# An antibody Fv on the strand face of CsgC

The surface covered by this antibody Fv was a stretch of β-strands and adjoining loops on the curli assembly protein CsgC from Alcaligenaceae. It mixed basic and acidic side chains with small nonpolar patches. The structures are computational models, and every reported effect on binding was likewise computed, not measured in an experiment.

Target sequence: MEAAGINGRNMMNADSDIQVWLERLGQAQPAVIVPYVRSASAHQLRYKLKATKAGPNGRSVIGQGGNLQVVAGQSAPLGKMTITYGPEDDCQVDVILYETGQEYARFEFECPPNGS

Starting Fv: VH: QVQLVQSGAEVKKPGASVKVSCKASGYIAYIEFIHWVRQAPGQGLEWMGEIHIRRGYTNYNEKFKSRVTMTRDTSTSTVYMELSSLRSEDTAVYYCARSAGLLGFDLWGQGTTVTVSS VL: DIQMTQSPSSLSASVGDRVTITCRASQGVDIFLAWYQQKPGKAPKLLIYSADSLATGVPSRFSGSGSGTDFTFTISSLQPEDIATYYCQQSYSTSITFGQGTKLEIK

The two are predicted to dock like this:
Amino acid sequence: MEAAGINGRNMMNADSDIQVWLERLGQAQPAVIVPYVRSASAHQLRYKLKATKAGPNGRSVIGQGGNLQVVAGQSAPLGKMTITYGPEDDCQVDVILYETGQEYARFEFECPPNGS
Amino acid sequence: QVQLVQSGAEVKKPGASVKVSCKASGYIAYIEFIHWVRQAPGQGLEWMGEIHIRRGYTNYNEKFKSRVTMTRDTSTSTVYMELSSLRSEDTAVYYCARSAGLLGFDLWGQGTTVTVSS
Amino acid sequence: DIQMTQSPSSLSASVGDRVTITCRASQGVDIFLAWYQQKPGKAPKLLIYSADSLATGVPSRFSGSGSGTDFTFTISSLQPEDIATYYCQQSYSTSITFGQGTKLEIK
Repeated sequence: MEAAGINGRNMMNADSDIQVWLERLGQAQPAVIVPYVRSASAHQLRYKLKATKAGPNGRSVIGQGGNLQVVAGQSAPLGKMTITYGPEDDCQVDVILYETGQEYARFEFECPPNGS
Repeated sequence: QVQLVQSGAEVKKPGASVKVSCKASGYIAYIEFIHWVRQAPGQGLEWMGEIHIRRGYTNYNEKFKSRVTMTRDTSTSTVYMELSSLRSEDTAVYYCARSAGLLGFDLWGQGTTVTVSS
Repeated sequence: DIQMTQSPSSLSASVGDRVTITCRASQGVDIFLAWYQQKPGKAPKLLIYSADSLATGVPSRFSGSGSGTDFTFTISSLQPEDIATYYCQQSYSTSITFGQGTKLEIK
């Protein structure tokens, strides 16, 4: 599935050549959210993902981690996050990328809007 | 640069209430919580509750739920924690702290000493 | 509530020693485990977040590992400025809890 990306990049590392964005796969509930990575350069990365939902009954979190080889010029998915959130919730995805044991870049996104 | 600056020390009698402020300066994440953590003399850290800055939603530690109220004023970037029906065991340093994104409590206020004495 | 139990409650070590502190959660907390350092009269300082990620500006001699219920915090070569009380903290559940603390002293 080729999904439209969501660019909510609040990047804390302006020197990174890496691009990260979110895609929501389909319109169904629960939402399936996938972060993607692309760079002009090859990278061997470790990543951590967190989705946070905050609503009237408090917050909940989902976390994932993994390793990824980025091929120059190719997009790669980091992982799938399945999460349910409604109109009264705020929902945020955080991505931290590591290279050689050091933080390389970090990104913060609002979750994609629910389908209507 | 983000800082959390708390109101000054308080001395209260049993049965009174105390309201502590925590003013943020700097950047705000999309989802940001201010937490209140207290520490009685010689004791560990005790989480009291959190407030969602954007929406004002609160979530309290059940131990304090009947006595604590957290509010915020977005126009002044200030969060308040009010603890009522004070007892001597509420004597502690009260910290506000921020959590945002993947980070733990990465920013802490300087602490507010509240002394409850007869 | 998820209880966080640290071991040991206190320890004494020499400069240059490898120091290890453990934290056990009563229920699984995934990777949502942080470590804090607190010196007397000061607010806690975040050292490790997400079980094993070093906070900005924290020396590389500090590290963390683990997931689920069993977590380890390590100082690879103890320095005099590392005298403090160390706390673990879970943020998996809506009711956040800290470990009871580990007081570290230099011999």

Binder residues are labelled HC or LC for the heavy or light chain, and unlabelled residues belong to CsgC. Numbering is sequential along each chain and follows no antibody scheme.

In the starting model, HC CDR1 and CDR2 gathered around A54 and the acidic loop leading into D90. HC CDR3 lay over K50, D94 and I96, while the light chain met R46, K48 and the strand from R59 to G63. Each variant was made from, and compared with, the best design so far, called the working design.

## The central strands and R59

HC L102T + LC S53R was strongly disfavored by the calculation. HC L102, in CDR3, had packed against K50, D94 and I96, and LC S53, in CDR2, had hydrogen-bonded to K48 and Y98. The variant could not be placed reliably on the target. Threonine offers less nonpolar reach than leucine, and arginine would bring positive charge close to K48. Either could have hurt, but their effects could not be separated.

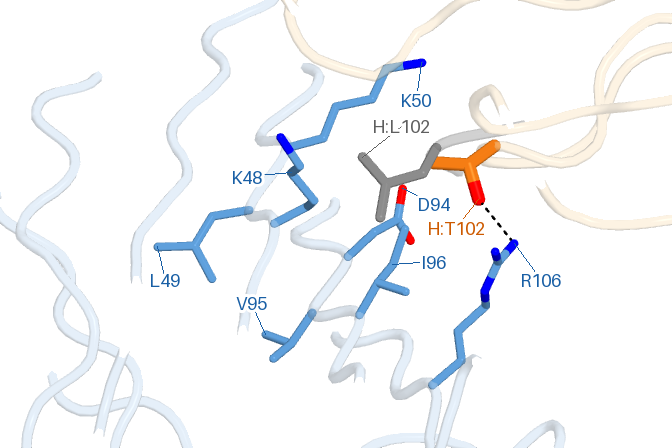
HC L102T near K48, K50, D94 and I96, with the old side chain in gray, the new one in orange and target residues in blue. Each close-up shows one of several predicted models, with close polar atoms joined by dashes; the discussion ignores those that don't recur across predictions.

With LC I96W, predicted affinity was much lower. This CDR3 isoleucine had only grazed R59, and the tryptophan variant had no dependable binding mode. The position usually lies near the junction of the two variable domains, so a large indole may have disturbed the loops around R59.

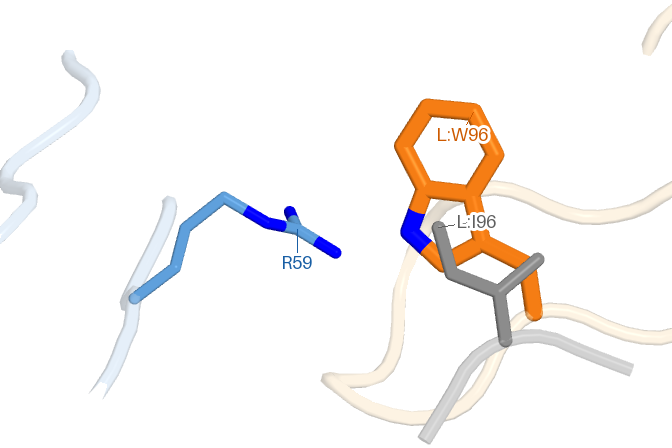
LC I96W beside target R59.

## The acidic loop and the CDR1 edges

HC R55N was predicted to be very harmful. The CDR2 arginine had packed on D90, formed a salt bridge with it and hydrogen-bonded to the E88 backbone. With asparagine, the model no longer settled on a convincing complex. A short, neutral amide would probably struggle to replace either the reach or the charge of arginine at this acidic loop.

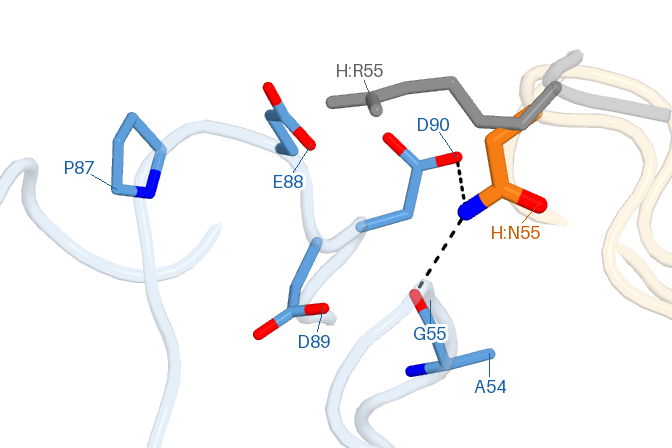
HC R55N next to target E88, D89 and D90.

LC D30S was favored by the calculation and became part of the working design. Aspartate and serine alike barely reached G63 from this CDR1 position. Elsewhere, HC R55 gained a hydrogen bond to the D89 backbone and LC S53 packed on Y98, while HC E32 came close to the like-charged D94. HC Y30 lost packing against D90 and E110, as did HC I31 against T52. Shedding a negative charge at the rim may have helped, but these mixed changes gave no clear explanation.

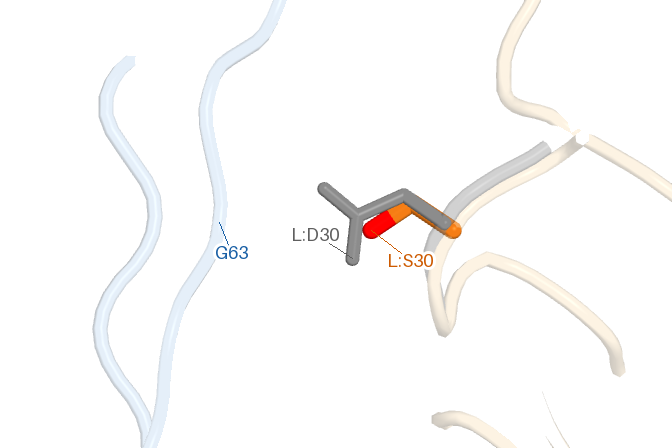
LC D30S near target G63.

Predicted affinity fell sharply with HC E32D. The CDR1 glutamate had sat near D94, and the shorter aspartate made no persistent target contact. HC Y27 gained packing and a hydrogen bond with R9, and HC I31 gained packing on Q92, while HC R55 lost its bond to the D89 backbone. Moving like charges apart would ordinarily help, so the contacts did not account for so large a penalty.

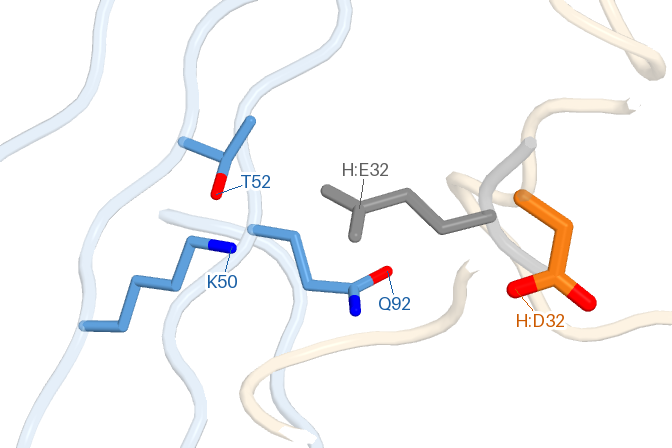
HC E32D with target K50, T52 and Q92.

## Around R59 and the flanking loops

The calculation heavily disfavored LC T94F. The CDR3 threonine had packed against R59, whereas the phenylalanine variant yielded no trustworthy pose. Aromatic rings can stack well on arginine, but R59 was already engaged by HC F33, HC E50 and the LC S91 backbone. As with LC I96W, there may have been too little room for a ring.

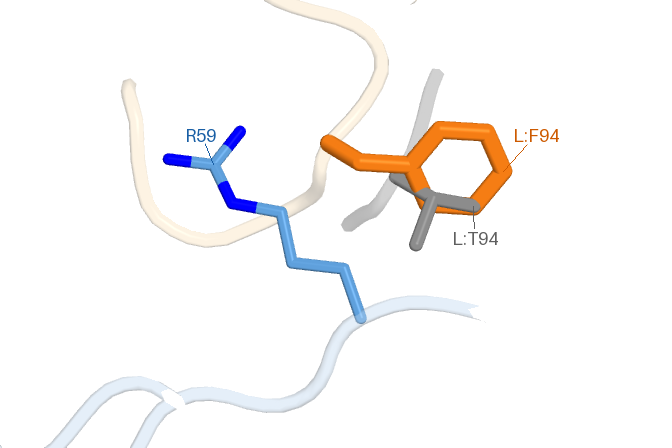
LC T94F beside target R59.

HC Y57E gave a much lower predicted affinity. The CDR2 tyrosine had rested on A54, G55 and P56 and hydrogen-bonded to the E88 backbone. The position of the glutamate variant on CsgC was uncertain. The mutation removed a flat surface suited to these small residues and introduced negative charge near an acidic loop, both plausible costs.

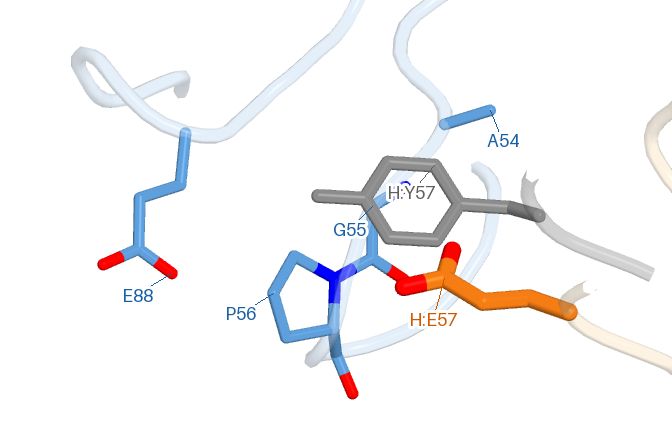
HC Y57E near target A54, G55, P56 and E88.

HC R55Y was predicted to do serious harm. In the working design, the arginine had packed on D90 and hydrogen-bonded to the backbones of E88 and D89, and the tyrosine variant produced no credible complex. Since both a small and a large neutral replacement fared badly, the loop probably needed the positive charge and flexible hydrogen-bond donors of arginine.

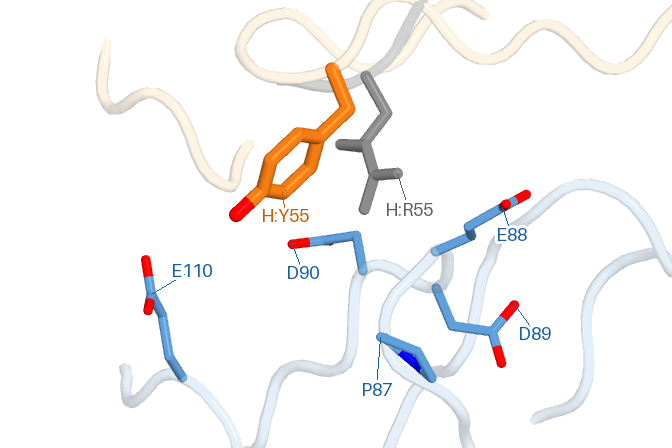
HC R55Y facing target E88, D89 and D90.

## The C-terminal strand and the A54 patch

HC A29S + HC L103H raised predicted affinity, and both mutations were carried forward. HC A29, in CDR1, had made no lasting contact, whereas serine hydrogen-bonded to E108. In CDR3, histidine packed on R106 as leucine had done. A small hydroxyl suits an exposed carboxylate, and an imidazole offers a flat, polar partner for arginine. Neither mutation was tried alone, so the gain belonged to the pair.

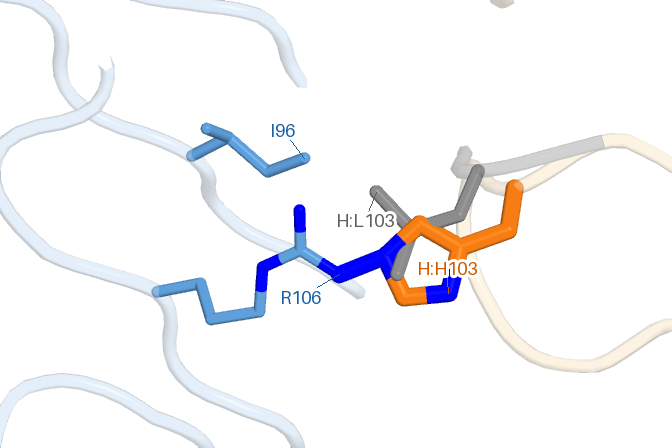
HC L103H with target I96 and R106.

HC Y57W was strongly disfavored in the calculation. The tyrosine had again covered A54, G55 and P56 and bonded to the E88 backbone, and no reliable arrangement emerged with tryptophan. Aromatic character alone was evidently insufficient. Together with the glutamate result, this suggested that the site suited the particular shape of tyrosine and the placement of its hydroxyl.

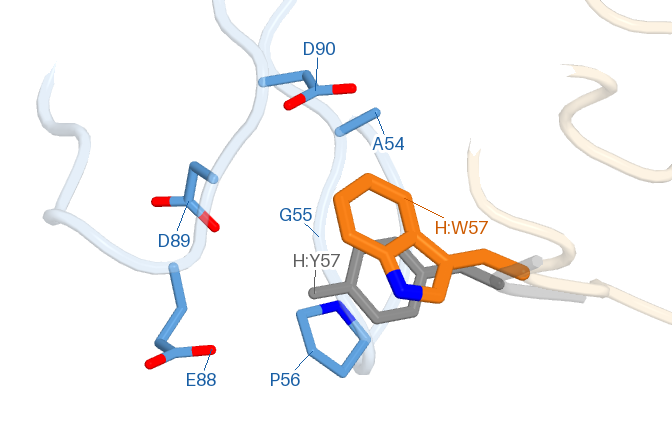
HC Y57W near target A54, G55, P56 and E88.

A large drop in predicted affinity followed HC I31N. This CDR1 isoleucine had nestled against T52, A54, D90, C91 and Q92, with its backbone hydrogen-bonded to Q92. The asparagine variant could not be positioned with confidence. Although several of those neighbors are polar, they probably presented largely nonpolar surfaces here, where an amide would pack poorly and be costly to strip of water.

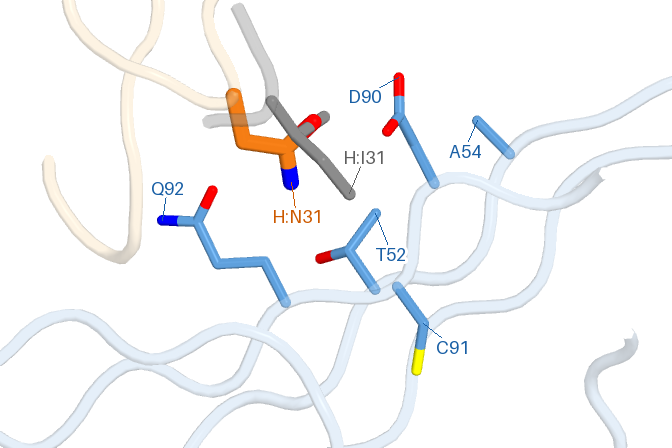
HC I31N among target T52, A54, D90, C91 and Q92.

## The light-chain flank and D90

LC F32W was predicted to be markedly harmful. The CDR1 phenylalanine had packed on K50, V61, I62 and G63. Tryptophan kept K50, V61 and G63 but lost I62, and the backbone hydrogen bond from LC S91 to R59 disappeared. The larger ring seemed to fit this shallow surface less well and may have displaced the neighboring CDR3.

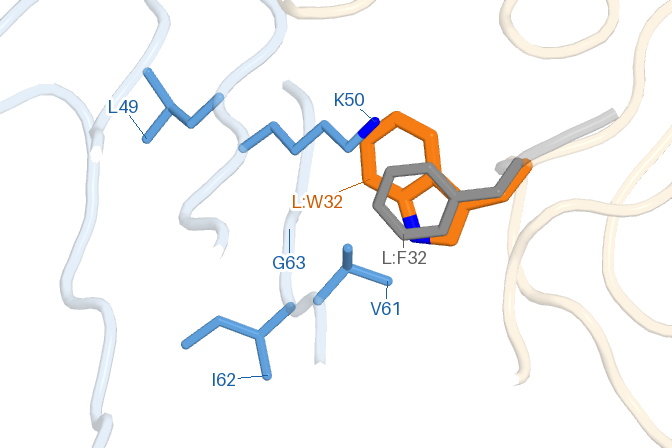
LC F32W against target K50, V61, I62 and G63.

LC T56H was predicted to be harmless but brought no gain, so the working design kept threonine. That CDR2 residue had only brushed M12, and histidine made no steady contact. Such indifference was consistent with a position at the edge of the interface.

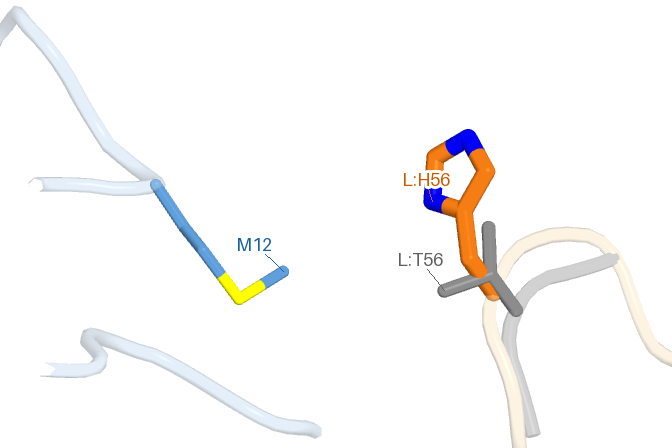
LC T56H near target M12.

Predicted affinity was higher with HC H52Y, which joined the working design. The CDR2 histidine had packed on A54 and D90, although its starting hydrogen bond to D90 was absent by this stage. Tyrosine kept the packing and supplied a hydrogen bond to D90. LC I96 also gained packing on R59, while HC R55 lost its bond to the E88 backbone. The phenol plausibly helped by covering the alanine while presenting a donor to the carboxylate.

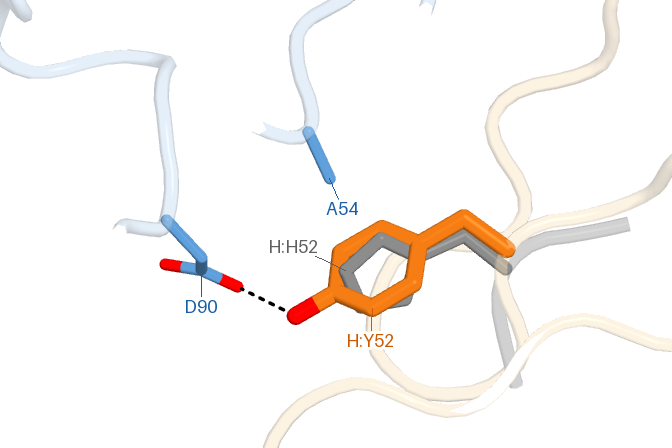
HC H52Y beside target A54 and D90.

## The assembled interface

The best design overall carried HC A29S + HC H52Y + HC L103H + LC D30S. The calculation favored it greatly over the starting Fv and placed it confidently on CsgC.

Final Fv: VH: QVQLVQSGAEVKKPGASVKVSCKASGYISYIEFIHWVRQAPGQGLEWMGEIYIRRGYTNYNEKFKSRVTMTRDTSTSTVYMELSSLRSEDTAVYYCARSAGLHGFDLWGQGTTVTVSS VL: DIQMTQSPSSLSASVGDRVTITCRASQGVSIFLAWYQQKPGKAPKLLIYSADSLATGVPSRFSGSGSGTDFTFTISSLQPEDIATYYCQQSYSTSITFGQGTKLEIK

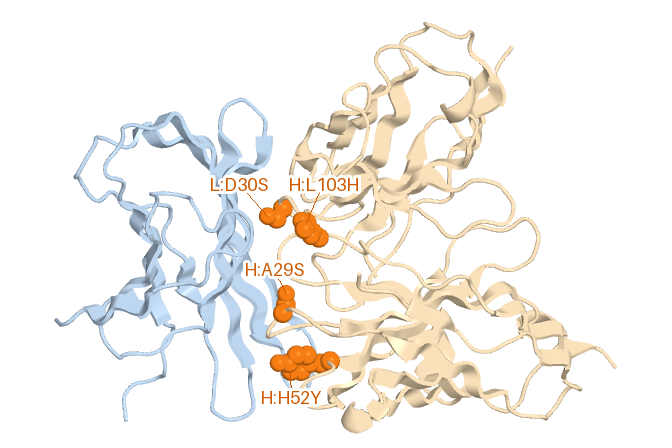
The final complex, with CsgC in pale blue, the Fv in pale orange and side chains that differ from the start as orange spheres.

In the final model, D90 was a hub, held by hydrogen bonds from HC Y30 and HC Y52 and a salt bridge from HC R55. The predictions favored arginine at HC 55 and tyrosine at HC 52 for this acidic region. They also favored closely fitted packing groups: isoleucine at HC 31, tyrosine at HC 57 over A54 to P56, and phenylalanine at LC 32 over K50 and V61 to G63.

Toward the edges, the calculation preferred serine to aspartate at LC 30 and, as a pair, serine at HC 29 and histidine at HC 103, facing E108 and R106. Salt bridges from HC E50 to R59 and from LC D52 to R46 and K48 were present in both the starting and final models but went untested.

The predictions argued against bulky rings at LC 94 and LC 96 near R59, tryptophan at HC 57 or LC 32, glutamate at HC 57, asparagine at HC 31 and neutral replacements for HC R55. They also disfavored shortening HC E32 and combining HC L102T with LC S53R. Overall, they favored keeping the existing packing and charge pairing while adding well-placed polar groups around them.